Client: The target is the YchJ-like middle NTF2-like domain-containing protein from Flavobacterium.

Target sequence: MEKSRLMENKCFCDTGLLFKDCCGLYLEGNQKAPSALALMRSRYSAYATHNADYLLETTYIAERKYYSKSEILKWATSNRWQKLEILSFTESTVEFKAYFLNAENKPQTHYEFSTFKFENGAWFYVDGKFE

Starting minibinder: SEAVRQAVLGSPEYALHMMRLRAVVRGRDEEGMEKLSAKLRERFGGTAPEELFRQMEALFERVLSADDEEAERLLAQLEALLFRIHEADEARRQ

In silico complex, binder last:
């Protein structure tokens, strides 16, 4: 029921599309994200839907060892994700702000300049620089 | 100050650096330690004291030959240094 209702809601990534027609396509495994920007939006939606597997699977293989599934899940579930703002992007980079309420219900902003890599027909998150 | 401390503790950037620190120490990952040190220097080298980075790098060297018990003791010290690096930067933001 919750997943069914989720698919008919507007996507978390703020494209204005329904989740099923936007990030839902990638999170459900129906399609690979076709660009770094699409991948980044789907990863934001993965945080909002607590999909740690997707976050690990879309992280470049050489970087995965730095991430703990349990810690990612703790981070994703401890915050209430509010808004995604794309500042700029190129073929392989995305600069964005993510807005959320933290565990103390206080507004927070996460700035990141993210780098992505296309390999074996798929996009992967490589690394981010923060402000 | 307490406001600075709370800002660091709530920072996504701090959480991510802490996650990487734990992974590289527990894995005795020399390349990962070098990458993390370089990332921290690039990000914080203008605001955190140079001595903190040197101390961190010295502790990383000891991790490479540490058993699990010693690695956890070194990790606790490294976690404190990481906090101080973030704290120094946050304090500069006023």
């Amino acid at each position: 029921m919750e997943k069914s209702r989720l698919m008919e809601n507007k996507c978390f990534c703020d494209t204005g599309l329904l989740f099923k027609d936007c990030c839902g396509l990638y999170l459900e495994g129906n399609q690979k994200a076709p660009s770094a920007l699409a991948l980044m939006r789907s990863r934001y939606s993965a945080y909002a839907t607590h999909n740690a597997d997707y976050l690990l699977e879309t992280t470049y293989i050489a970087e995965r060892k730095y991430y703990s599934k349990s810690e990612i899940l703790k981070w994703a579930t401890s915050n209430r994700w509010q808004k995604l703002e794309i500042l700029s992007f190129t073929e392989s980079t995305v600069e964005f702000k993510a807005y959320f309420l933290n565990a103390e219900n206080k507004p927070q902003t996460h700035y990141e300049f993210s780098t992505f890599k296309f390999e074996n027909g798929a996009w992967f998150y490589v690394d981010g620089k923060f402000e | 100050s307490e406001a600075v401390r709370q800002a660091v503790l709530g920072s996504p950037e701090y959480a991510l650096h802490m996650m990487r620190l734990r992974a590289v120490v527990r894995g005795r990952d020399e390349e990962g330690m070098e990458k993390l040190s370089a990332k921290l220097r690039e990000r914080f080298g203008g605001t955190a004291p140079e001595e903190l980075f040197r101390q961190m790098e010295a502790l990383f060297e000891r991790v490479l030959s540490a058993d699990d018990e010693e690695a956890e003791r070194l990790l606790a010290q490294l976690e404190a240094l990481l906090f101080r690096i973030h704290e120094a930067d946050e304090a500069r933001r006023q």

Consultant: Every structure and outcome here is a computed prediction, unconfirmed by experiment.

Client: The first step changes the binder by M19->I, V24->I and M33->F. Suppose I claim this makes a better binder. Do you agree?

Consultant: I disagree; predicted binding is far worse, so the starting design remains the running best. In it, the binder's M19 rests against target Y67 and E71, and its V24 against target Y66, while its M33 has no regular partner. The variant cannot be placed reliably, which leaves the cause open.

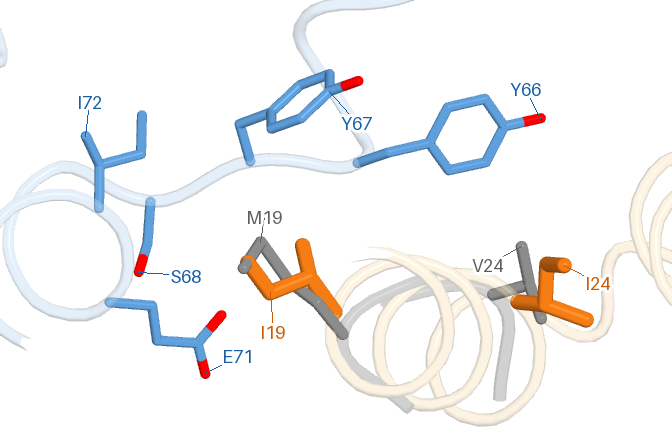
Binder changes M19->I and V24->I near target Y66, Y67 and E71, with old side chains gray, new ones orange and target residues blue. Dashes in these pictures mark polar contacts in a single prediction; only those that persist from model to model count as bonds in the text.

Client: Do P12->L, R20->M and K35->Y bring stronger binding?

Consultant: Yes, much stronger binding is predicted, and this becomes the running best. Binder position 12 keeps target W75 and trades F100 for H110. The binder's M20 gives up a salt bridge to target E63 and lies against Y66 and Y67, while its Y35 replaces another E63 bridge with a hydrogen bond and packing. Better hydrophobic packing may explain the gain, but no change can be singled out.

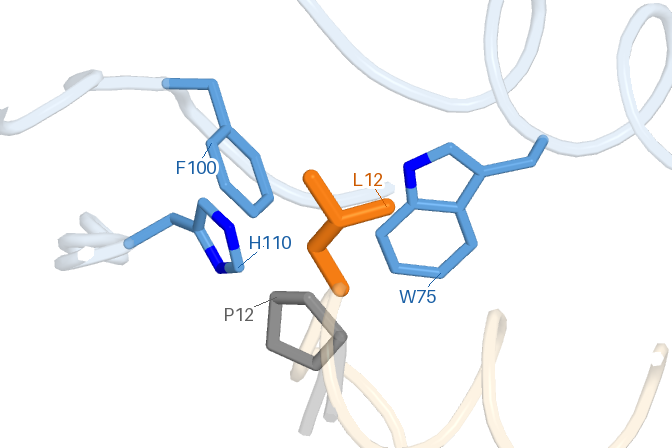
P12->L beside target W75, F100 and H110.

Client: After L16->S, D29->V and R43->K, how well does it bind?

Consultant: Probably far less well, so these are dropped. Beforehand, the binder's L16 touches target F130, its D29 pairs with target K65, and its R43 hydrogen-bonds to the target's F130 backbone. No dependable complex emerges afterward. Serine would offer less hydrophobic surface, and valine cannot form a salt bridge.

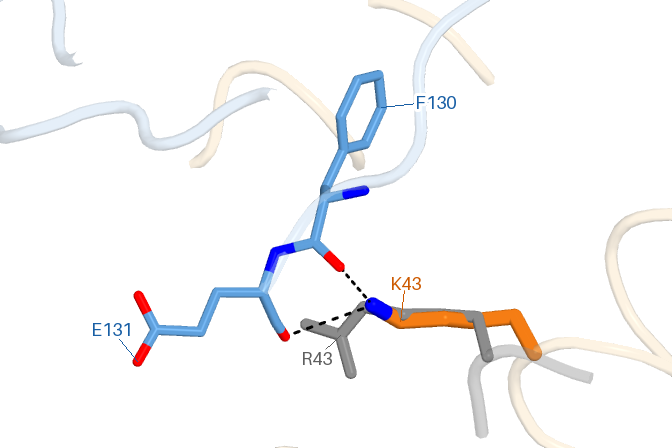
R43->K beside target F130 and E131.

Client: Say I claim Y35->K beats the running best. Agree or disagree?

Consultant: Agree; it is predicted to bind better and is carried forward. Tyrosine hydrogen-bonds to target E63 and leans on E63 and Y66, whereas the restored lysine forms salt bridges with target E63 and D127. A positive charge seems to suit this acidic patch, so the earlier gain probably comes despite the tyrosine.

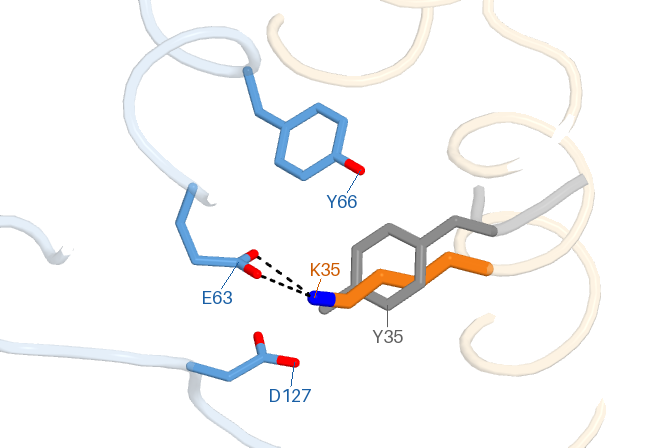
Y35->K with target E63, Y66 and D127.

Client: Do H17->V and M20->R strengthen binding?

Consultant: No, modelled binding weakens, and neither is kept. The binder's H17 lies against target F130, a contact the shorter valine loses. Its R20 retains target Y66 and adds a salt bridge to E63. The lost ring contact is a plausible cause, though this step does not separate the changes.

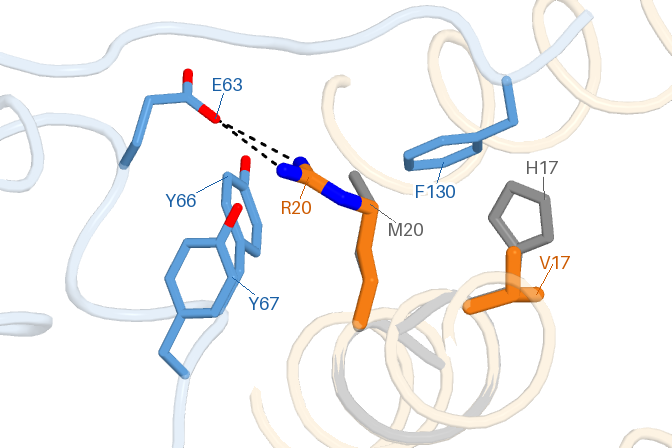
M20->R and H17->V with target E63, Y66, Y67 and F130.

Client: How well does it bind after L12->M and R92->A?

Consultant: Probably better than before, making this the running best. Leucine touches target W75, F100 and H110; methionine keeps those and also reaches Y47 and W81. Its long, flexible side chain seems to fit further into this aromatic pocket. Binder position 92 has no lasting target contact either way, so methionine is the likelier contributor.

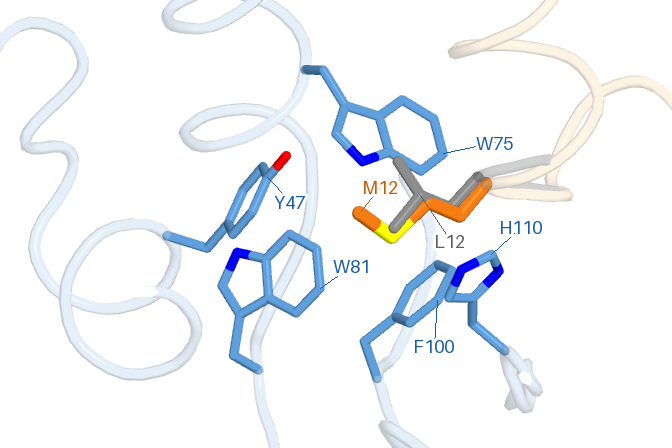
L12->M among target Y47, W75, W81, F100 and H110.

Client: My claim is that M12->F with M20->I makes a better binder. Do you agree?

Consultant: I disagree; predicted binding is worse, and both methionines stay. Phenylalanine meets the same pocket residues and isoleucine still meets target Y66, but the binder's K35 loses target Y66 and its bridge to D127. A rigid ring or a branched chain may fit less comfortably and shift the neighboring contacts.

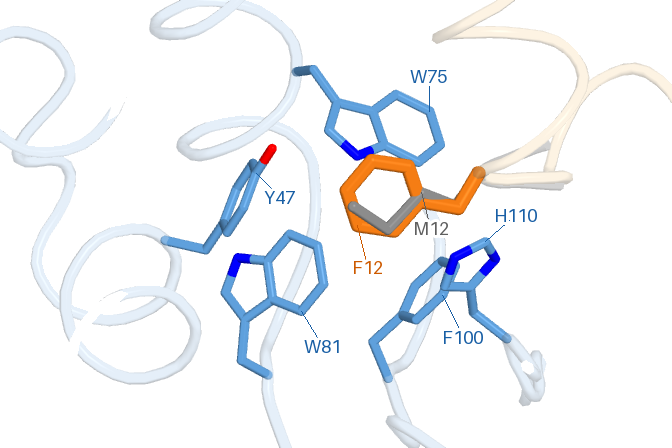
M12->F among target Y47, W75, W81, F100 and H110.

Client: Do M12->N, R26->W and K39->Y give stronger binding than the running best?

Consultant: No, computed binding falls sharply, with no trustworthy bound arrangement, and they are discarded. Asparagine would bring a short, polar group to the aromatic pocket. Tyrosine removes the charge of binder K39, which pairs with target D127 and hydrogen-bonds to the G128 backbone. Either could hurt; binder R26 has no regular contact to lose.

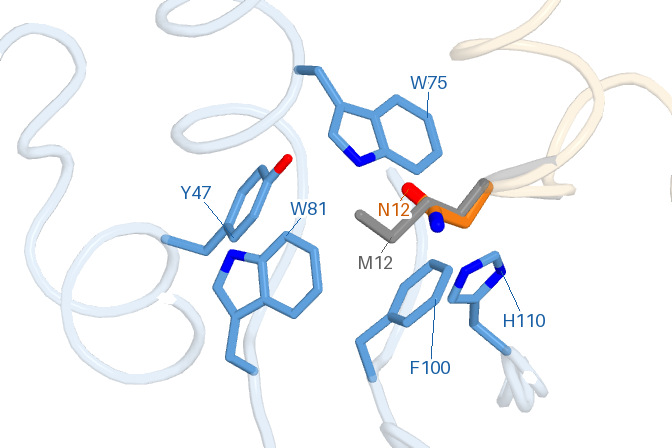
M12->N, laid onto the earlier design's pose, among target Y47, W75, W81, F100 and H110.

Client: After Q6->V, M19->I and G32->W, how does the binder fare?

Consultant: It probably binds far less well, so the running best stands. Valine loses faint contacts with target E104 and Q108, and isoleucine trades target W75 for Y67. Tryptophan spreads over target A62, E63, K65 and Y66, while binder K35 loses its salt bridges. The new bulk may crowd that lysine out.

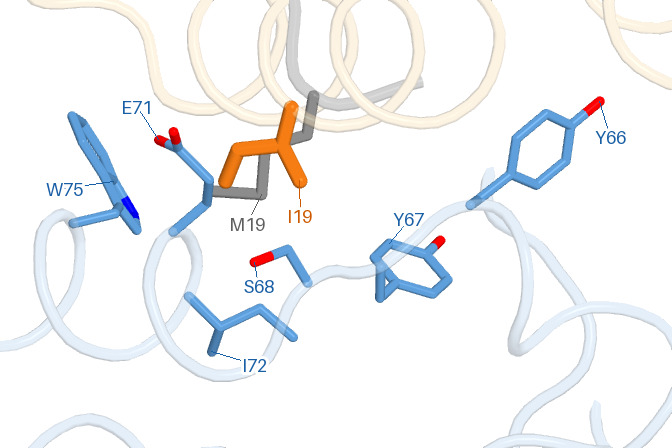
M19->I near target Y67, E71, I72 and W75.

Client: Suppose I call the Q6->I, H17->I and M19->K variant a better binder. Agreed?

Consultant: No; it is predicted to bind far worse and is set aside. In the running best, binder H17 meets target F130, and binder M19 sits against target E71, I72 and W75. A charge may be unwelcome on that partly hydrophobic surface, but without a reliable structure this is conjecture.

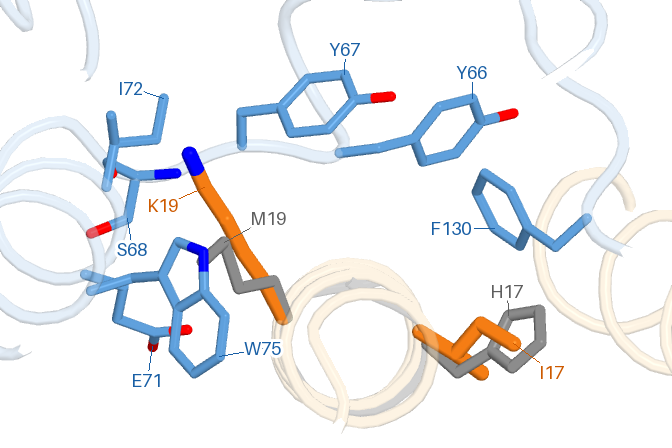
M19->K and H17->I, laid onto the earlier design's pose, near target E71, I72, W75 and F130.

Client: Is binding stronger with A7->H, E13->F and D29->W?

Consultant: No, it is expected to be much weaker, and none is retained. Beforehand, binder A7 grazes target Q108, binder E13 rests on target F130, and binder D29 pairs with target K65. Added bulk or lost charge could be responsible, but the variant's placement is too uncertain to tell.

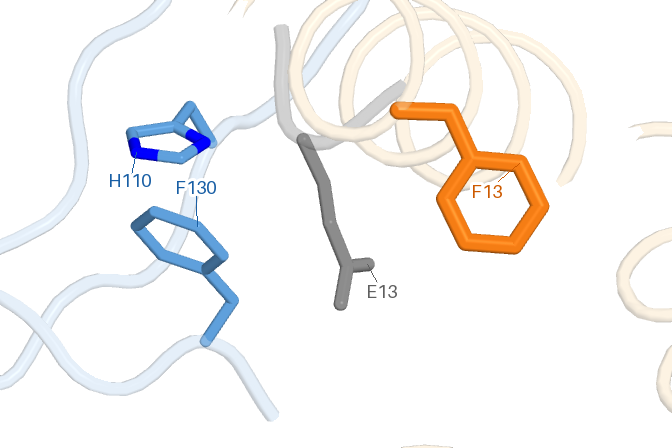
E13->F, laid onto the earlier design's pose, beside target H110 and F130.

Client: How well does it bind after K39->Y alone?

Consultant: Probably far less well, so lysine stays. Its salt bridge to target D127 and hydrogen bond to the G128 backbone give way to glancing contacts with G128 and F130. A new bridge from binder R93 to target E131 does not compensate. This isolated change suggests that the site needs lysine's charged, hydrogen-bonding tip.

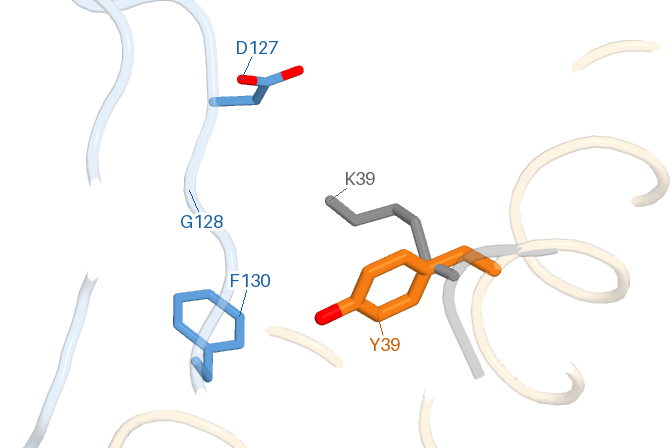
K39->Y with target D127, G128 and F130.

Client: I claim Q6->T improves on the running best. Agree or disagree?

Consultant: Disagree; predicted binding is about equal, and glutamine remains. Both polar side chains only brush target E104 and Q108, so there seems little to gain or lose from this exchange.

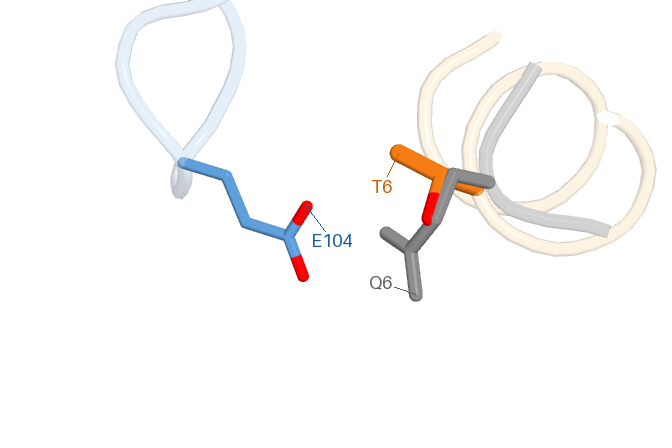
Q6->T beside target E104.

Client: Do M12->I and K35->N bring stronger binding?

Consultant: No, modelled binding weakens greatly, and both are dropped. Isoleucine keeps target W75, F100 and H110 but misses Y47 and W81. Asparagine loses the bridges to target E63 and D127 and merely skims Y66. Shallower pocket filling and lost charge pairing may both contribute.

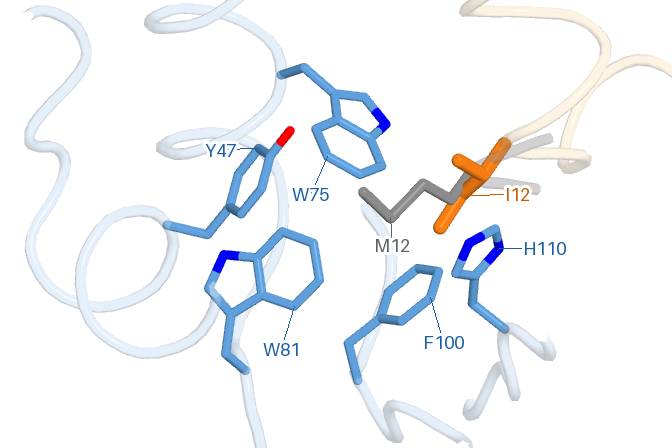
M12->I among target Y47, W75, W81, F100 and H110.

Client: After A15->I and A23->Y, how well does it bind?

Consultant: Probably much less well, so the alanines stay. Isoleucine still touches target W75, and tyrosine adds target K65 to Y66. However, the binder's M12, H17 and M19 lose target F100, F130 and W75, respectively. Larger side chains may wedge this helix out of position.

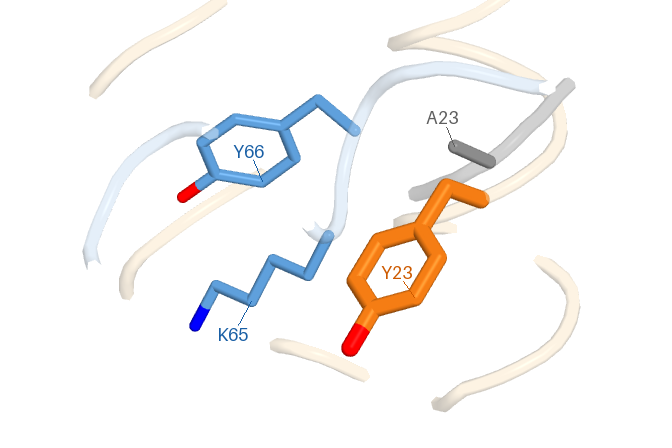
A23->Y beside target K65 and Y66.

Client: Say G10->F with V24->F makes a better binder. Would you agree?

Consultant: I would not; predicted binding is far worse, and the running best holds. Where glycine makes only light contact, binder F10 meets target N102 and E104, and its backbone hydrogen-bonds to Q108. Binder F24 adds target K65 to Y66. Yet the binder's M12, H17 and M19 lose the same partners as in the previous step, suggesting that new edge contacts come at the center's expense.

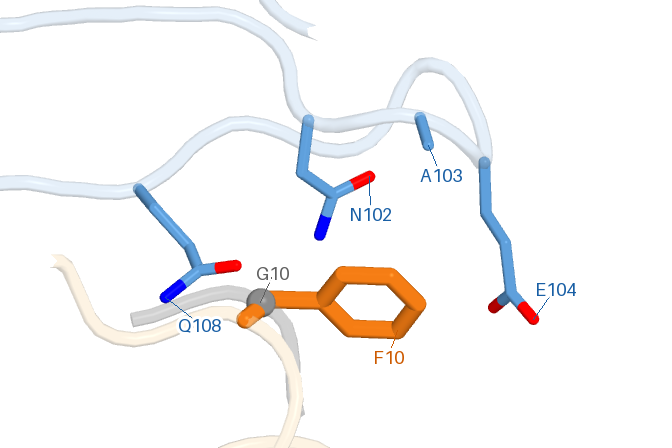
G10->F near target N102, A103, E104 and Q108.

Client: Do R22->K and A92->R strengthen binding?

Consultant: No; computed binding roughly matches the running best, which stays. Lysine preserves arginine's salt bridge to target E71, so either positive residue appears adequate. Binder position 92 still has no regular partner, which supports methionine as the source of the earlier gain from L12->M with R92->A.

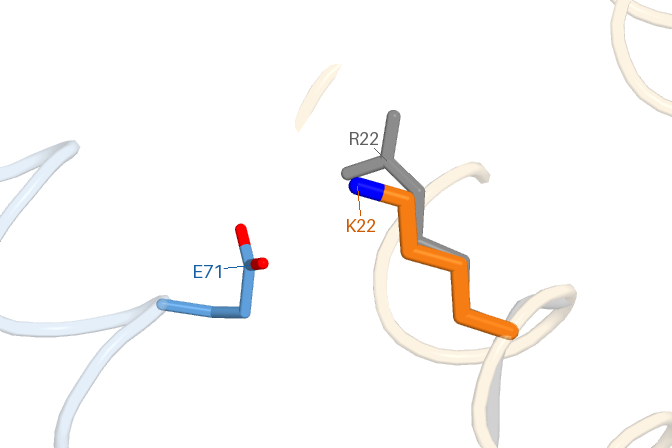
R22->K beside target E71.

Client: How well does it bind after D29->E and A66->S?

Consultant: Probably about as well as before, and neither is adopted. Glutamate maintains the binder loop's salt bridge to target K65 and adds some packing there, so either acid seems to serve. Binder position 66 has no consistent target contact in either form.

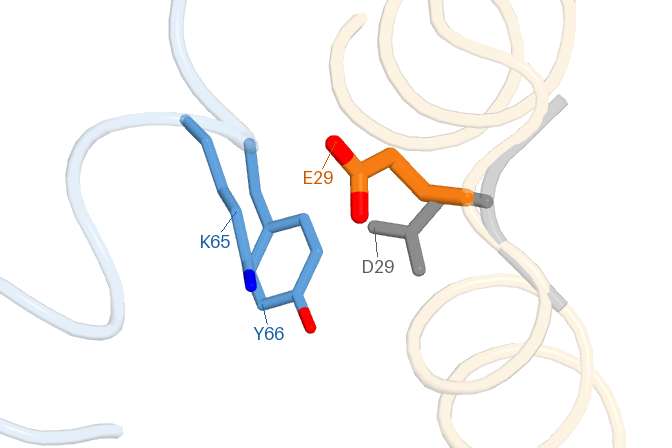
D29->E beside target K65 and Y66.

Client: I claim M20->R with M33->F beats the running best. Agree or disagree?

Consultant: Disagree; predicted binding is about equal, so the running best is unchanged. Arginine keeps target Y66, bridges to E63 and D127, and hydrogen-bonds to Y67, while binder K35 loses target Y66. Binder position 33 stays without a partner. The contacts do not explain why the extra bonds bring no gain. The result hints that H17->V drives the earlier loss alongside M20->R, although the surrounding sequence differs.

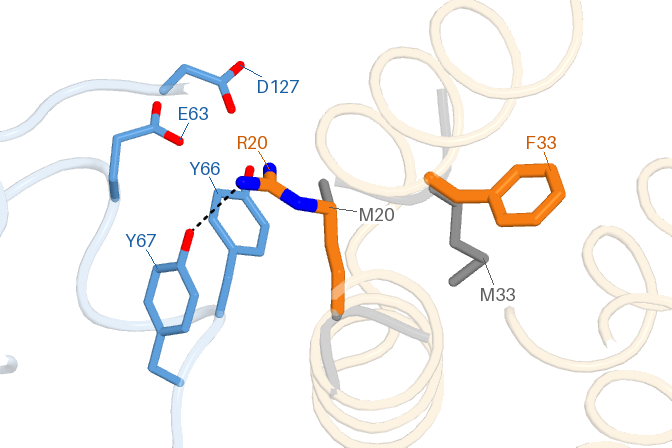
M20->R and M33->F with target E63, Y66, Y67 and D127.

Client: Which design is best overall?

Consultant: The one carrying P12->M, R20->M and R92->A relative to the start, with K35 restored. It is predicted to bind far better than the starting design, and its interface is modelled with confidence.

Its sequence: SEAVRQAVLGSMEYALHMMMLRAVVRGRDEEGMEKLSAKLRERFGGTAPEELFRQMEALFERVLSADDEEAERLLAQLEALLFRIHEADEAARQ

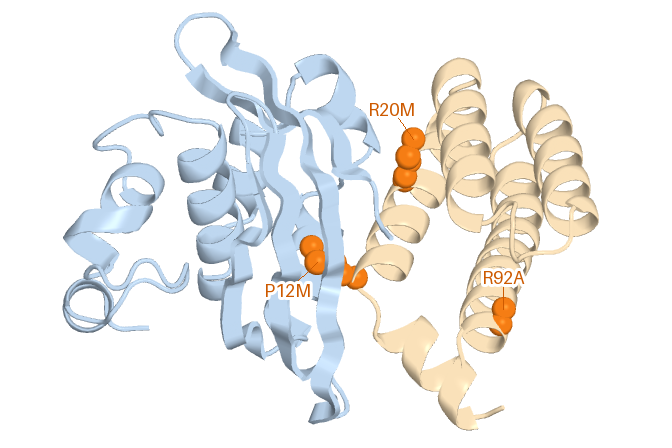
The whole final complex, with the target pale blue, the binder pale orange and side chains that differ from the start as orange spheres.

Client: What does this target want from a binder?

Consultant: The predictions favor a closely fitting helix against its aromatic residues. At binder position 12, flexible, hydrophobic methionine features in the best designs, reaching target Y47, W75, W81, F100 and H110. The binder's A15 and M19 also cover target W75, its E13, L16 and H17 gather around target F130, and its M20, A23 and V24 meet target Y66. Arginine appears acceptable at binder position 20 too.

Around that helix, they favor complementary charges. The clearest cases are binder K35, facing target E63 and D127, and binder K39, facing target D127 and the G128 backbone; tyrosine does worse at each. Either arginine or lysine at binder position 22 pairs with target E71, and either acid at binder position 29 with target K65.

They disfavor enlarging binder positions 10, 15, 23, 24 and 32, or replacing its M12, L16, H17 or M19 with the residues tried, though that evidence comes from combined changes. Above all, the predictions argue against added bulk that makes new contacts while disturbing the aromatic packing or the lysine salt bridges.